The starting design is an 87-residue helical minibinder that rests its second and third helices against a bacterial DUF2958 domain-containing protein.

Target sequence: MITLPCHHDDDLLPPALERQIPSLGATDGQGGDAVAWARLFAPGTGWSWYVTEYDGQDTCFGLVVGFEAELGYFSLKELRETGLVKRDRSFRPRPLRELPDCPERLKGVR

Starting design: DEELEERFEEAIEEAEEVIEMMEEALESGDPEAREEAEEAASEFFDMLERYWRRARGDPEFKRRVERLALEFRFEMEEVREEAEEEQ

Backbone model:
Amino acid sequence: MITLPCHHDDDLLPPALERQIPSLGATDGQGGDAVAWARLFAPGTGWSWYVTEYDGQDTCFGLVVGFEAELGYFSLKELRETGLVKRDRSFRPRPLRELPDCPERLKGVR
Amino acid sequence: DEELEERFEEAIEEAEEVIEMMEEALESGDPEAREEAEEAASEFFDMLERYWRRARGDPEFKRRVERLALEFRFEMEEVREEAEEEQ
């Protein structure tokens, strides 16, 4: 009965998504083939975070679209603290290479 | 990197000043004042990007710059939306 807070409007990774997202390091070497399971974004800013890995607690890894689009780590707690970030409820899991935001260097495998 | 952190602390105060500049420009209704505020906001965001690029090798500092940039961009949009709703 206590699991309901994870299903809140400002819940960035609900339990169903958490179970699908692999642990940190699991997509090493995959580049653009890594699956983004969720898109988080700050409306009106053009900033997005695509989640490819998650430690089950706080730390995510994925494609961070801000000043540039690059792979990196980010914190769910930090995103929640902004009060500005929402989950894109229309987003369906797909490889990073299929994202419009995906930089060219991730679309080529080298 | 001590110099970069000092500049960043000044940037936090500057963000508030640029936001106030936009608020005053929008309240005035003067399109030239709005143009000047938009340019100041663009230049301020570019400055934050330069700090972000210089911060490679210090991921915690990079995230601090990103957070200010995100908050700045959000606040600017809020100010613009409020002015449009009042007109």

On binder helix 2, Phe45, Glu49 and Trp52 gather around the target's loop residue Phe67. On helix 3, Leu70 and Phe74 cover a largely hydrophobic patch formed by target Thr45, Trp47, Trp49 and Leu84. Binder Arg53, Arg63 and Arg67 pair with target Glu68, Glu78 and Glu81, respectively. Every structure and binding effect described here is computed, not measured.

Each variant makes substitutions in the parent, the best binder so far.

## Variant 1: Arg67 to Ile

In terms of predicted binding, Arg67 to Ile leaves the binder on par with the parent. This helix 3 position trades a salt bridge with target Glu81 for packing against Thr82, and the two may be of similar value. Arginine stays.

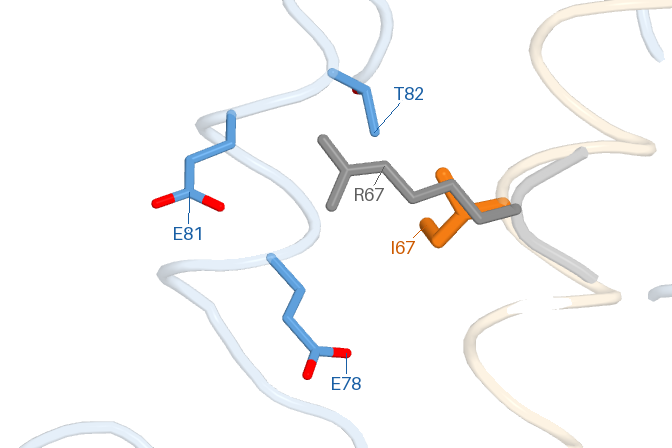
Arg67 to Ile, with the old side chain in gray, the new one in orange, and target Glu78, Glu81 and Thr82 in blue. Only one of the repeated predictions is pictured each time, with dashes for its possible hydrogen bonds; a bond that most other predictions lack is treated as absent in the text.

## Variant 2: Glu77 to His

With Glu77 to His, the binder is expected to bind more avidly. The glutamate on helix 3 has no lasting contact with the target, whereas histidine lies against Gly44 in a target loop. Glycine leaves its backbone accessible, and a mostly neutral side chain may settle there more easily than a carboxylate. His77 is carried forward.

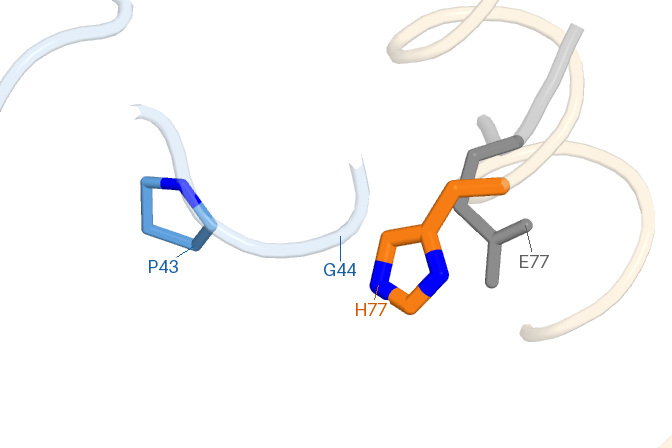
Glu77 to His beside target Pro43 and Gly44.

## Variant 3: Glu49 to Lys

In the Glu49 to Lys variant, modelled recognition of the target improves over the parent. The helix 2 glutamate touches target Phe67 but holds its negative charge near target Glu68. Lysine contacts both, probably turning repulsion into attraction. This variant becomes the parent.

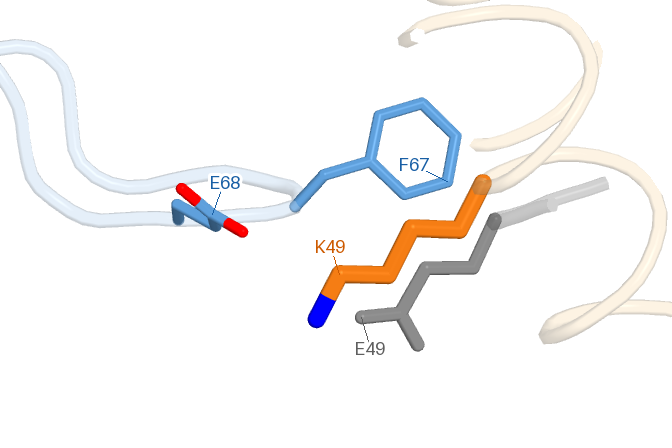
Glu49 to Lys beside target Phe67 and Glu68.

## Variant 4: Lys49 to Ile

Lys49 to Ile is predicted to make the binder far inferior to the parent. Isoleucine still meets target Phe67 but no longer reaches Glu68. A short, branched hydrocarbon apparently cannot replace a long side chain with a polar tip, so lysine remains.

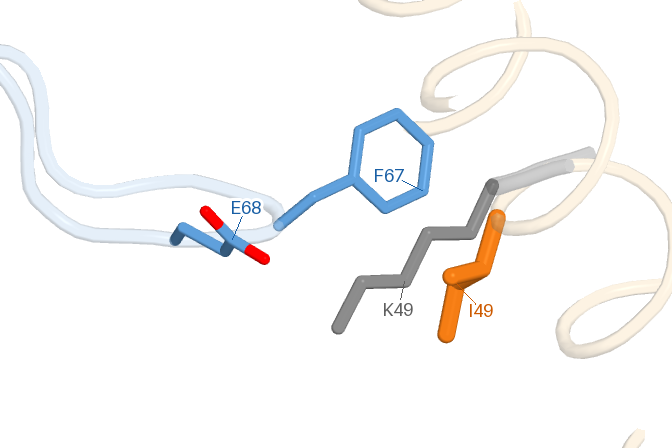
Lys49 to Ile with target Phe67 and Glu68.

## Variant 5: Lys49 to Glu and Arg53 to Leu

With Lys49 to Glu and Arg53 to Leu, the binder is expected to bind less avidly. Negative charge returns beside target Glu68, and Leu53 only grazes that residue where arginine formed a salt bridge. A new bridge from binder Lys62 to target Glu70 evidently does not compensate. Variant 3 suggests that Glu49 contributes to the loss, but the leucine's share is unknown. Neither is kept.

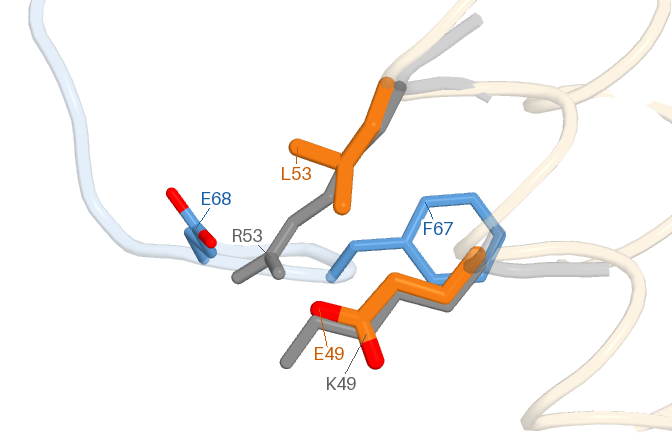
Lys49 to Glu and Arg53 to Leu near target Phe67 and Glu68.

## Variant 6: Phe45 to Tyr

In the Phe45 to Tyr variant, computed recognition is better than in the parent. The helix 2 ring stays against target Phe67 and gains a hydrogen bond to target Trp47. That bond, made possible by the added hydroxyl, plausibly outweighs the loss of contact between binder Glu66 and target Phe67. Tyr45 joins the parent.

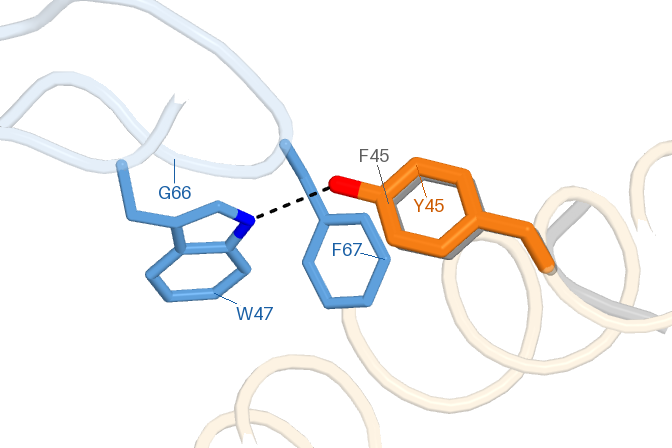
Phe45 to Tyr among target Trp47, Gly66 and Phe67.

## Variant 7: Lys49 to Tyr

For predicted binding, Lys49 to Tyr puts the binder level with the parent. Both side chains lie against target Phe67 and Glu68. In the current parent, lysine also hydrogen-bonds to the Phe67 backbone. Tyrosine bonds to Glu68 instead, while binder Arg53 loses its salt bridge there. Gains and losses seem to cancel, and lysine stays.

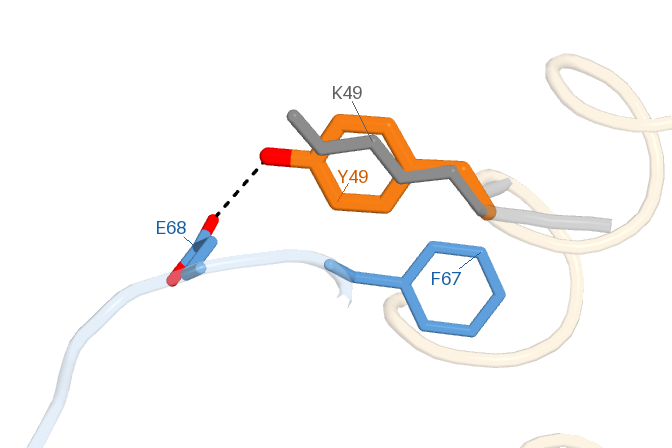
Lys49 to Tyr next to target Phe67 and Glu68.

## Variant 8: Arg63 to Ala and Ala69 to Asn

With Arg63 to Ala and Ala69 to Asn, the binder is predicted to bind far less avidly. No reliable bound arrangement emerges, so any explanation rests on the parent's helix 3. Alanine cannot keep the Arg63 salt bridge to target Glu78, and asparagine may crowd target Trp47 and Phe67 where Ala69 fits. Either could be responsible, and both are dropped.

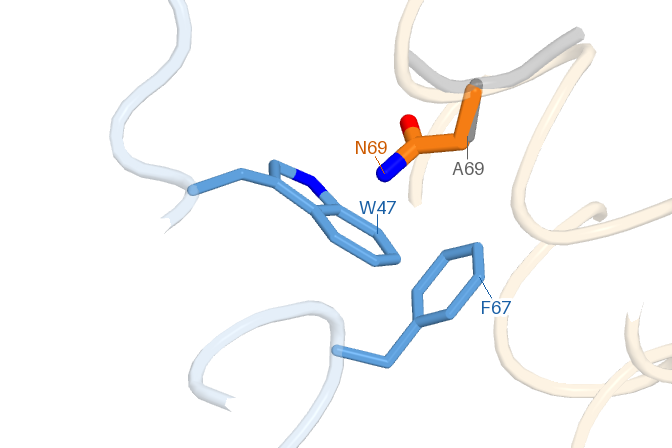
Ala69 to Asn with target Trp47 and Phe67.

## Variant 9: Leu48 to Ile and Phe74 to Trp

In the variant combining Leu48 to Ile and Phe74 to Trp, modelled recognition is poorer than in the parent. Position 48 on helix 2 still touches target Phe67, while the larger ring at 74 keeps target Leu84 but loses Thr45. Target Phe67 also loses its hydrogen bond from binder Lys49 and its contact with binder Val65. The fit may have shifted, though neither substitution can be singled out. The parent stands.

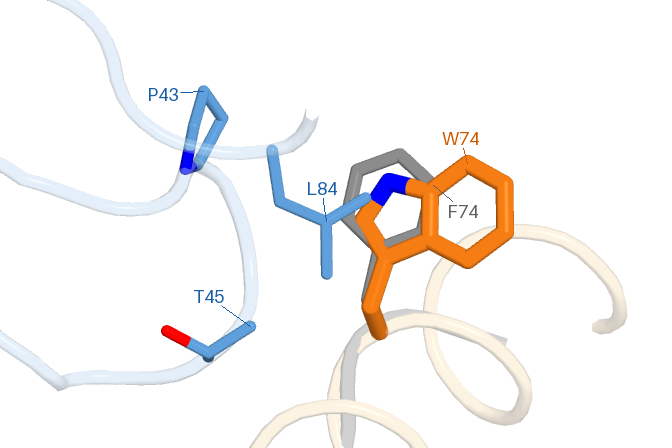
Phe74 to Trp near target Pro43, Thr45 and Leu84.

## Variant 10: Met22 to Val

Met22 to Val leaves predicted binding comparable to the parent's. Neither side chain on helix 1 has a persistent target contact, which probably explains the indifference. Methionine is retained.

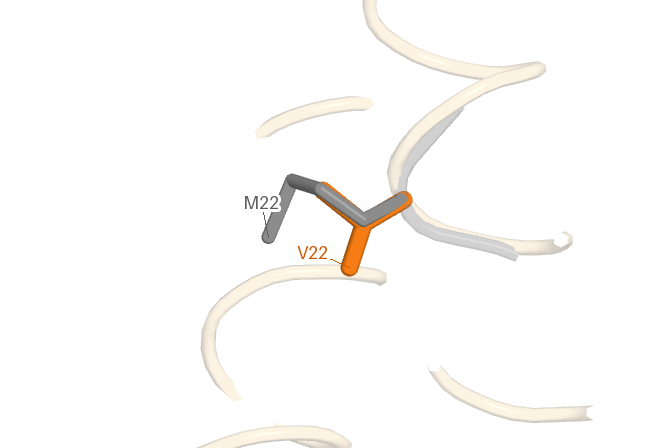
Met22 to Val, with no target residue close enough to draw.

## Variant 11: His77 to Ser

With His77 to Ser, the binder is expected to bind much as before. Serine also rests against target Gly44, suggesting that the earlier gain needs no ring and reflects making this contact or removing the glutamate. Histidine stays.

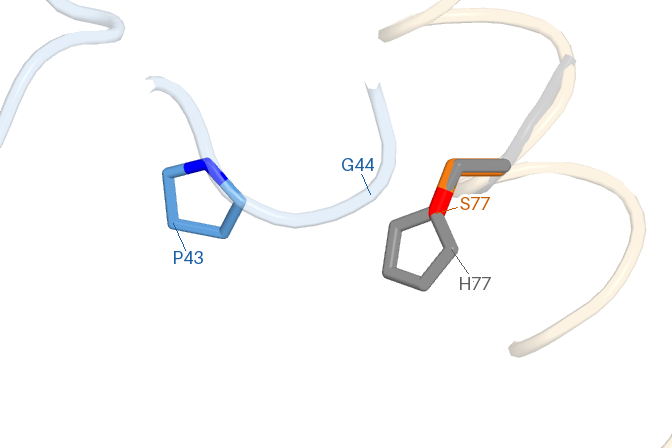
His77 to Ser beside target Pro43 and Gly44.

## Variant 12: Arg67 to Met and Ala69 to Leu

In the variant with Arg67 to Met and Ala69 to Leu, computed recognition is much poorer, and the binder cannot be placed on the target with confidence. In the parent, Arg67 hydrogen-bonds to the backbone of target Glu81 and touches Thr82, while Ala69 sits against target Trp47 and Phe67. Since position 67 tolerated isoleucine earlier, crowding at 69 is the likelier cause, though it is not tested alone. Both substitutions are discarded.

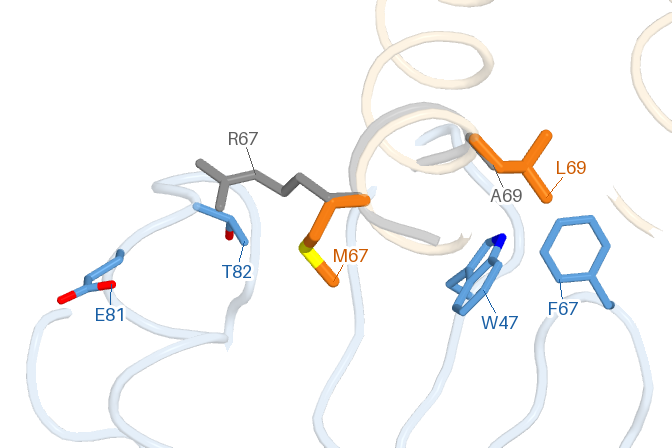
Arg67 to Met and Ala69 to Leu with target Trp47, Phe67, Glu81 and Thr82.

## Variant 13: Ala69 to Gly and Leu70 to Phe

In terms of predicted binding, Ala69 to Gly with Leu70 to Phe makes the binder superior to the parent. Glycine only brushes target Trp47 and Phe67. Phenylalanine keeps the leucine's contacts with target Trp47, Trp49, Thr82 and Leu84, gives up Ala42 and Thr45, and reaches Leu79. Binder Lys62 also gains a salt bridge to target Glu70.

Shrinking one residue may let its aromatic neighbour settle further into the hydrophobic patch, but their contributions cannot be separated. Both are carried forward.

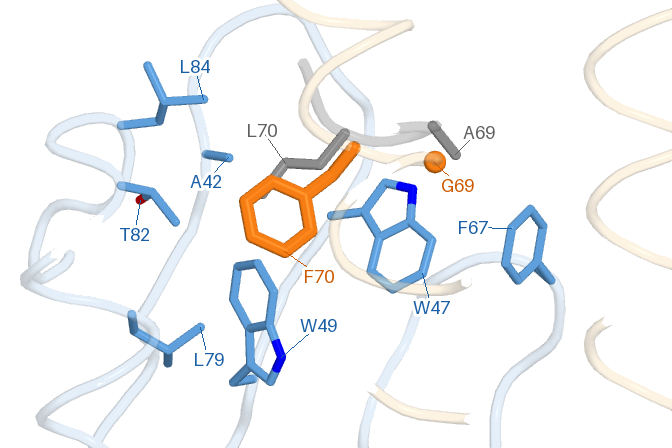
Ala69 to Gly and Leu70 to Phe among target Trp47, Trp49, Phe67, Leu79, Thr82 and Leu84.

## Variant 14: Arg7 to Lys

With Arg7 to Lys, the binder is predicted to hold the target about as before. This helix 1 position keeps its charge and makes no stable target contact in either form. The parent is unchanged.

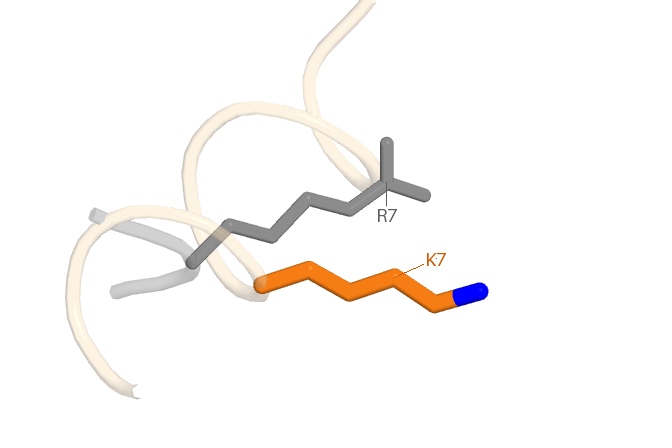
Arg7 to Lys, with no target residue near enough to show.

## Variant 15: Trp52 to Met

In the Trp52 to Met variant, modelled recognition is weaker than in the parent. The broad indole on helix 2 spans target Phe67, Glu68 and Glu70, whereas methionine reaches only Phe67. Binder Lys49 loses its hydrogen bond to the target backbone and its Glu68 contact, and binder Arg53 loses its salt bridge. Tryptophan thus appears to support its neighbours' interactions too, and it is kept.

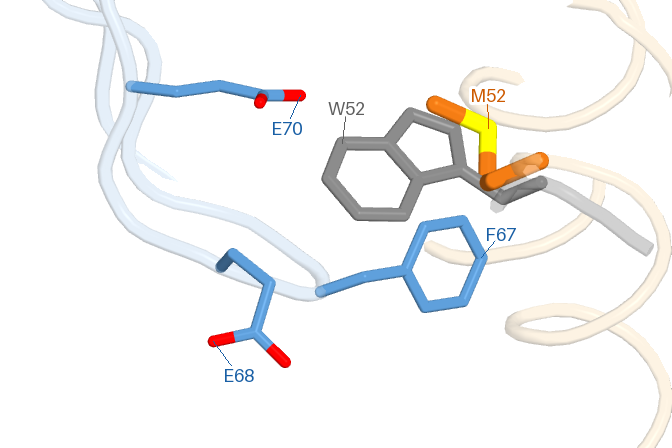
Trp52 to Met beside target Phe67, Glu68 and Glu70.

## Variant 16: Met76 to Leu

Met76 to Leu leaves the binder on par with the parent in computed binding. Although helix 3 lies on the target, neither residue at this position engages it consistently. Methionine remains.

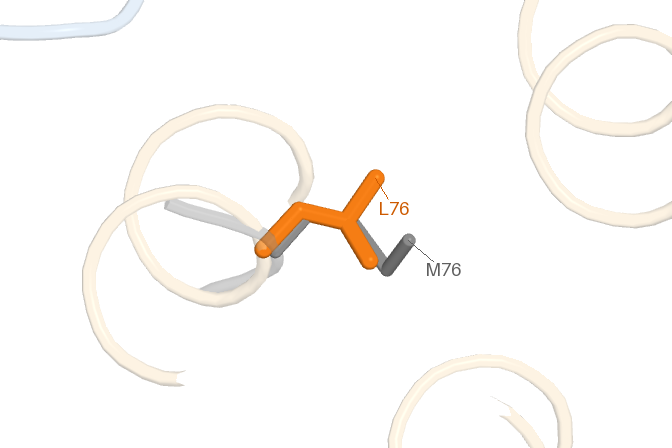
Met76 to Leu, with no target residue within drawing range.

## Variant 17: Leu48 to Trp

With Leu48 to Trp, the binder is expected to bind far less avidly. Leucine is part of the cluster around target Phe67, where a bulky indole probably has no room. The variant yields no dependable complex in which to check this, and leucine stays.

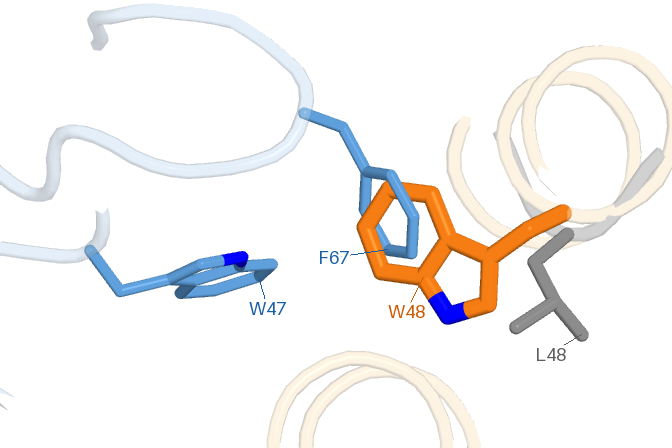
Leu48 to Trp laid onto the parent's pose, with target Trp47 and Phe67.

## The resulting design

The best design is variant 13, which carries Tyr45, Lys49, Gly69, Phe70 and His77. It is predicted to bind far better than the starting design, and its interface is modelled with confidence.

Final sequence: DEELEERFEEAIEEAEEVIEMMEEALESGDPEAREEAEEAASEFYDMLKRYWRRARGDPEFKRRVERLGFEFRFEMHEVREEAEEEQ

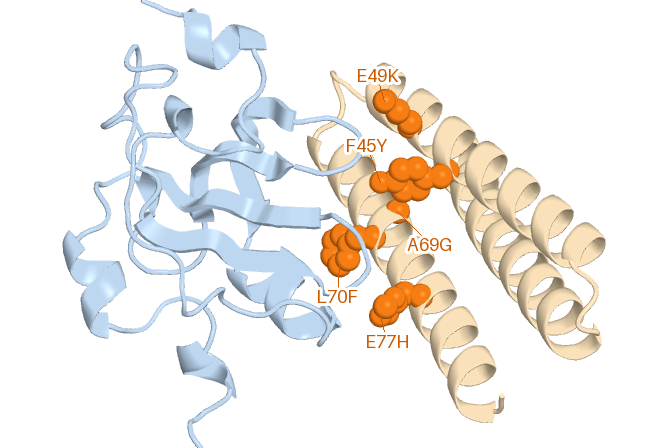
The final complex, with the target in pale blue, the binder in pale orange and the side chains that differ from the start as orange spheres.

## What this target wants

The predictions favor a binder that surrounds target Phe67 with closely fitted side chains: leucine at 48, tryptophan at 52 and a tyrosine at 45 that also hydrogen-bonds to target Trp47. Binder position 49 does best with a long, polar-tipped residue, lysine or tyrosine, that reaches target Glu68. Positive residues at binder positions 53, 62, 63 and 67 complement the target's glutamates, although 67 also accepts isoleucine.

On helix 3, the predictions favor Phe70 together with Gly69 over the hydrophobic patch, Phe74 alongside, and histidine or serine at 77 against target Gly44. They argue against glutamate or isoleucine at 49, tryptophan at 48 and methionine at 52. Side chains larger than alanine at 69 also look risky, although that evidence comes only from paired substitutions.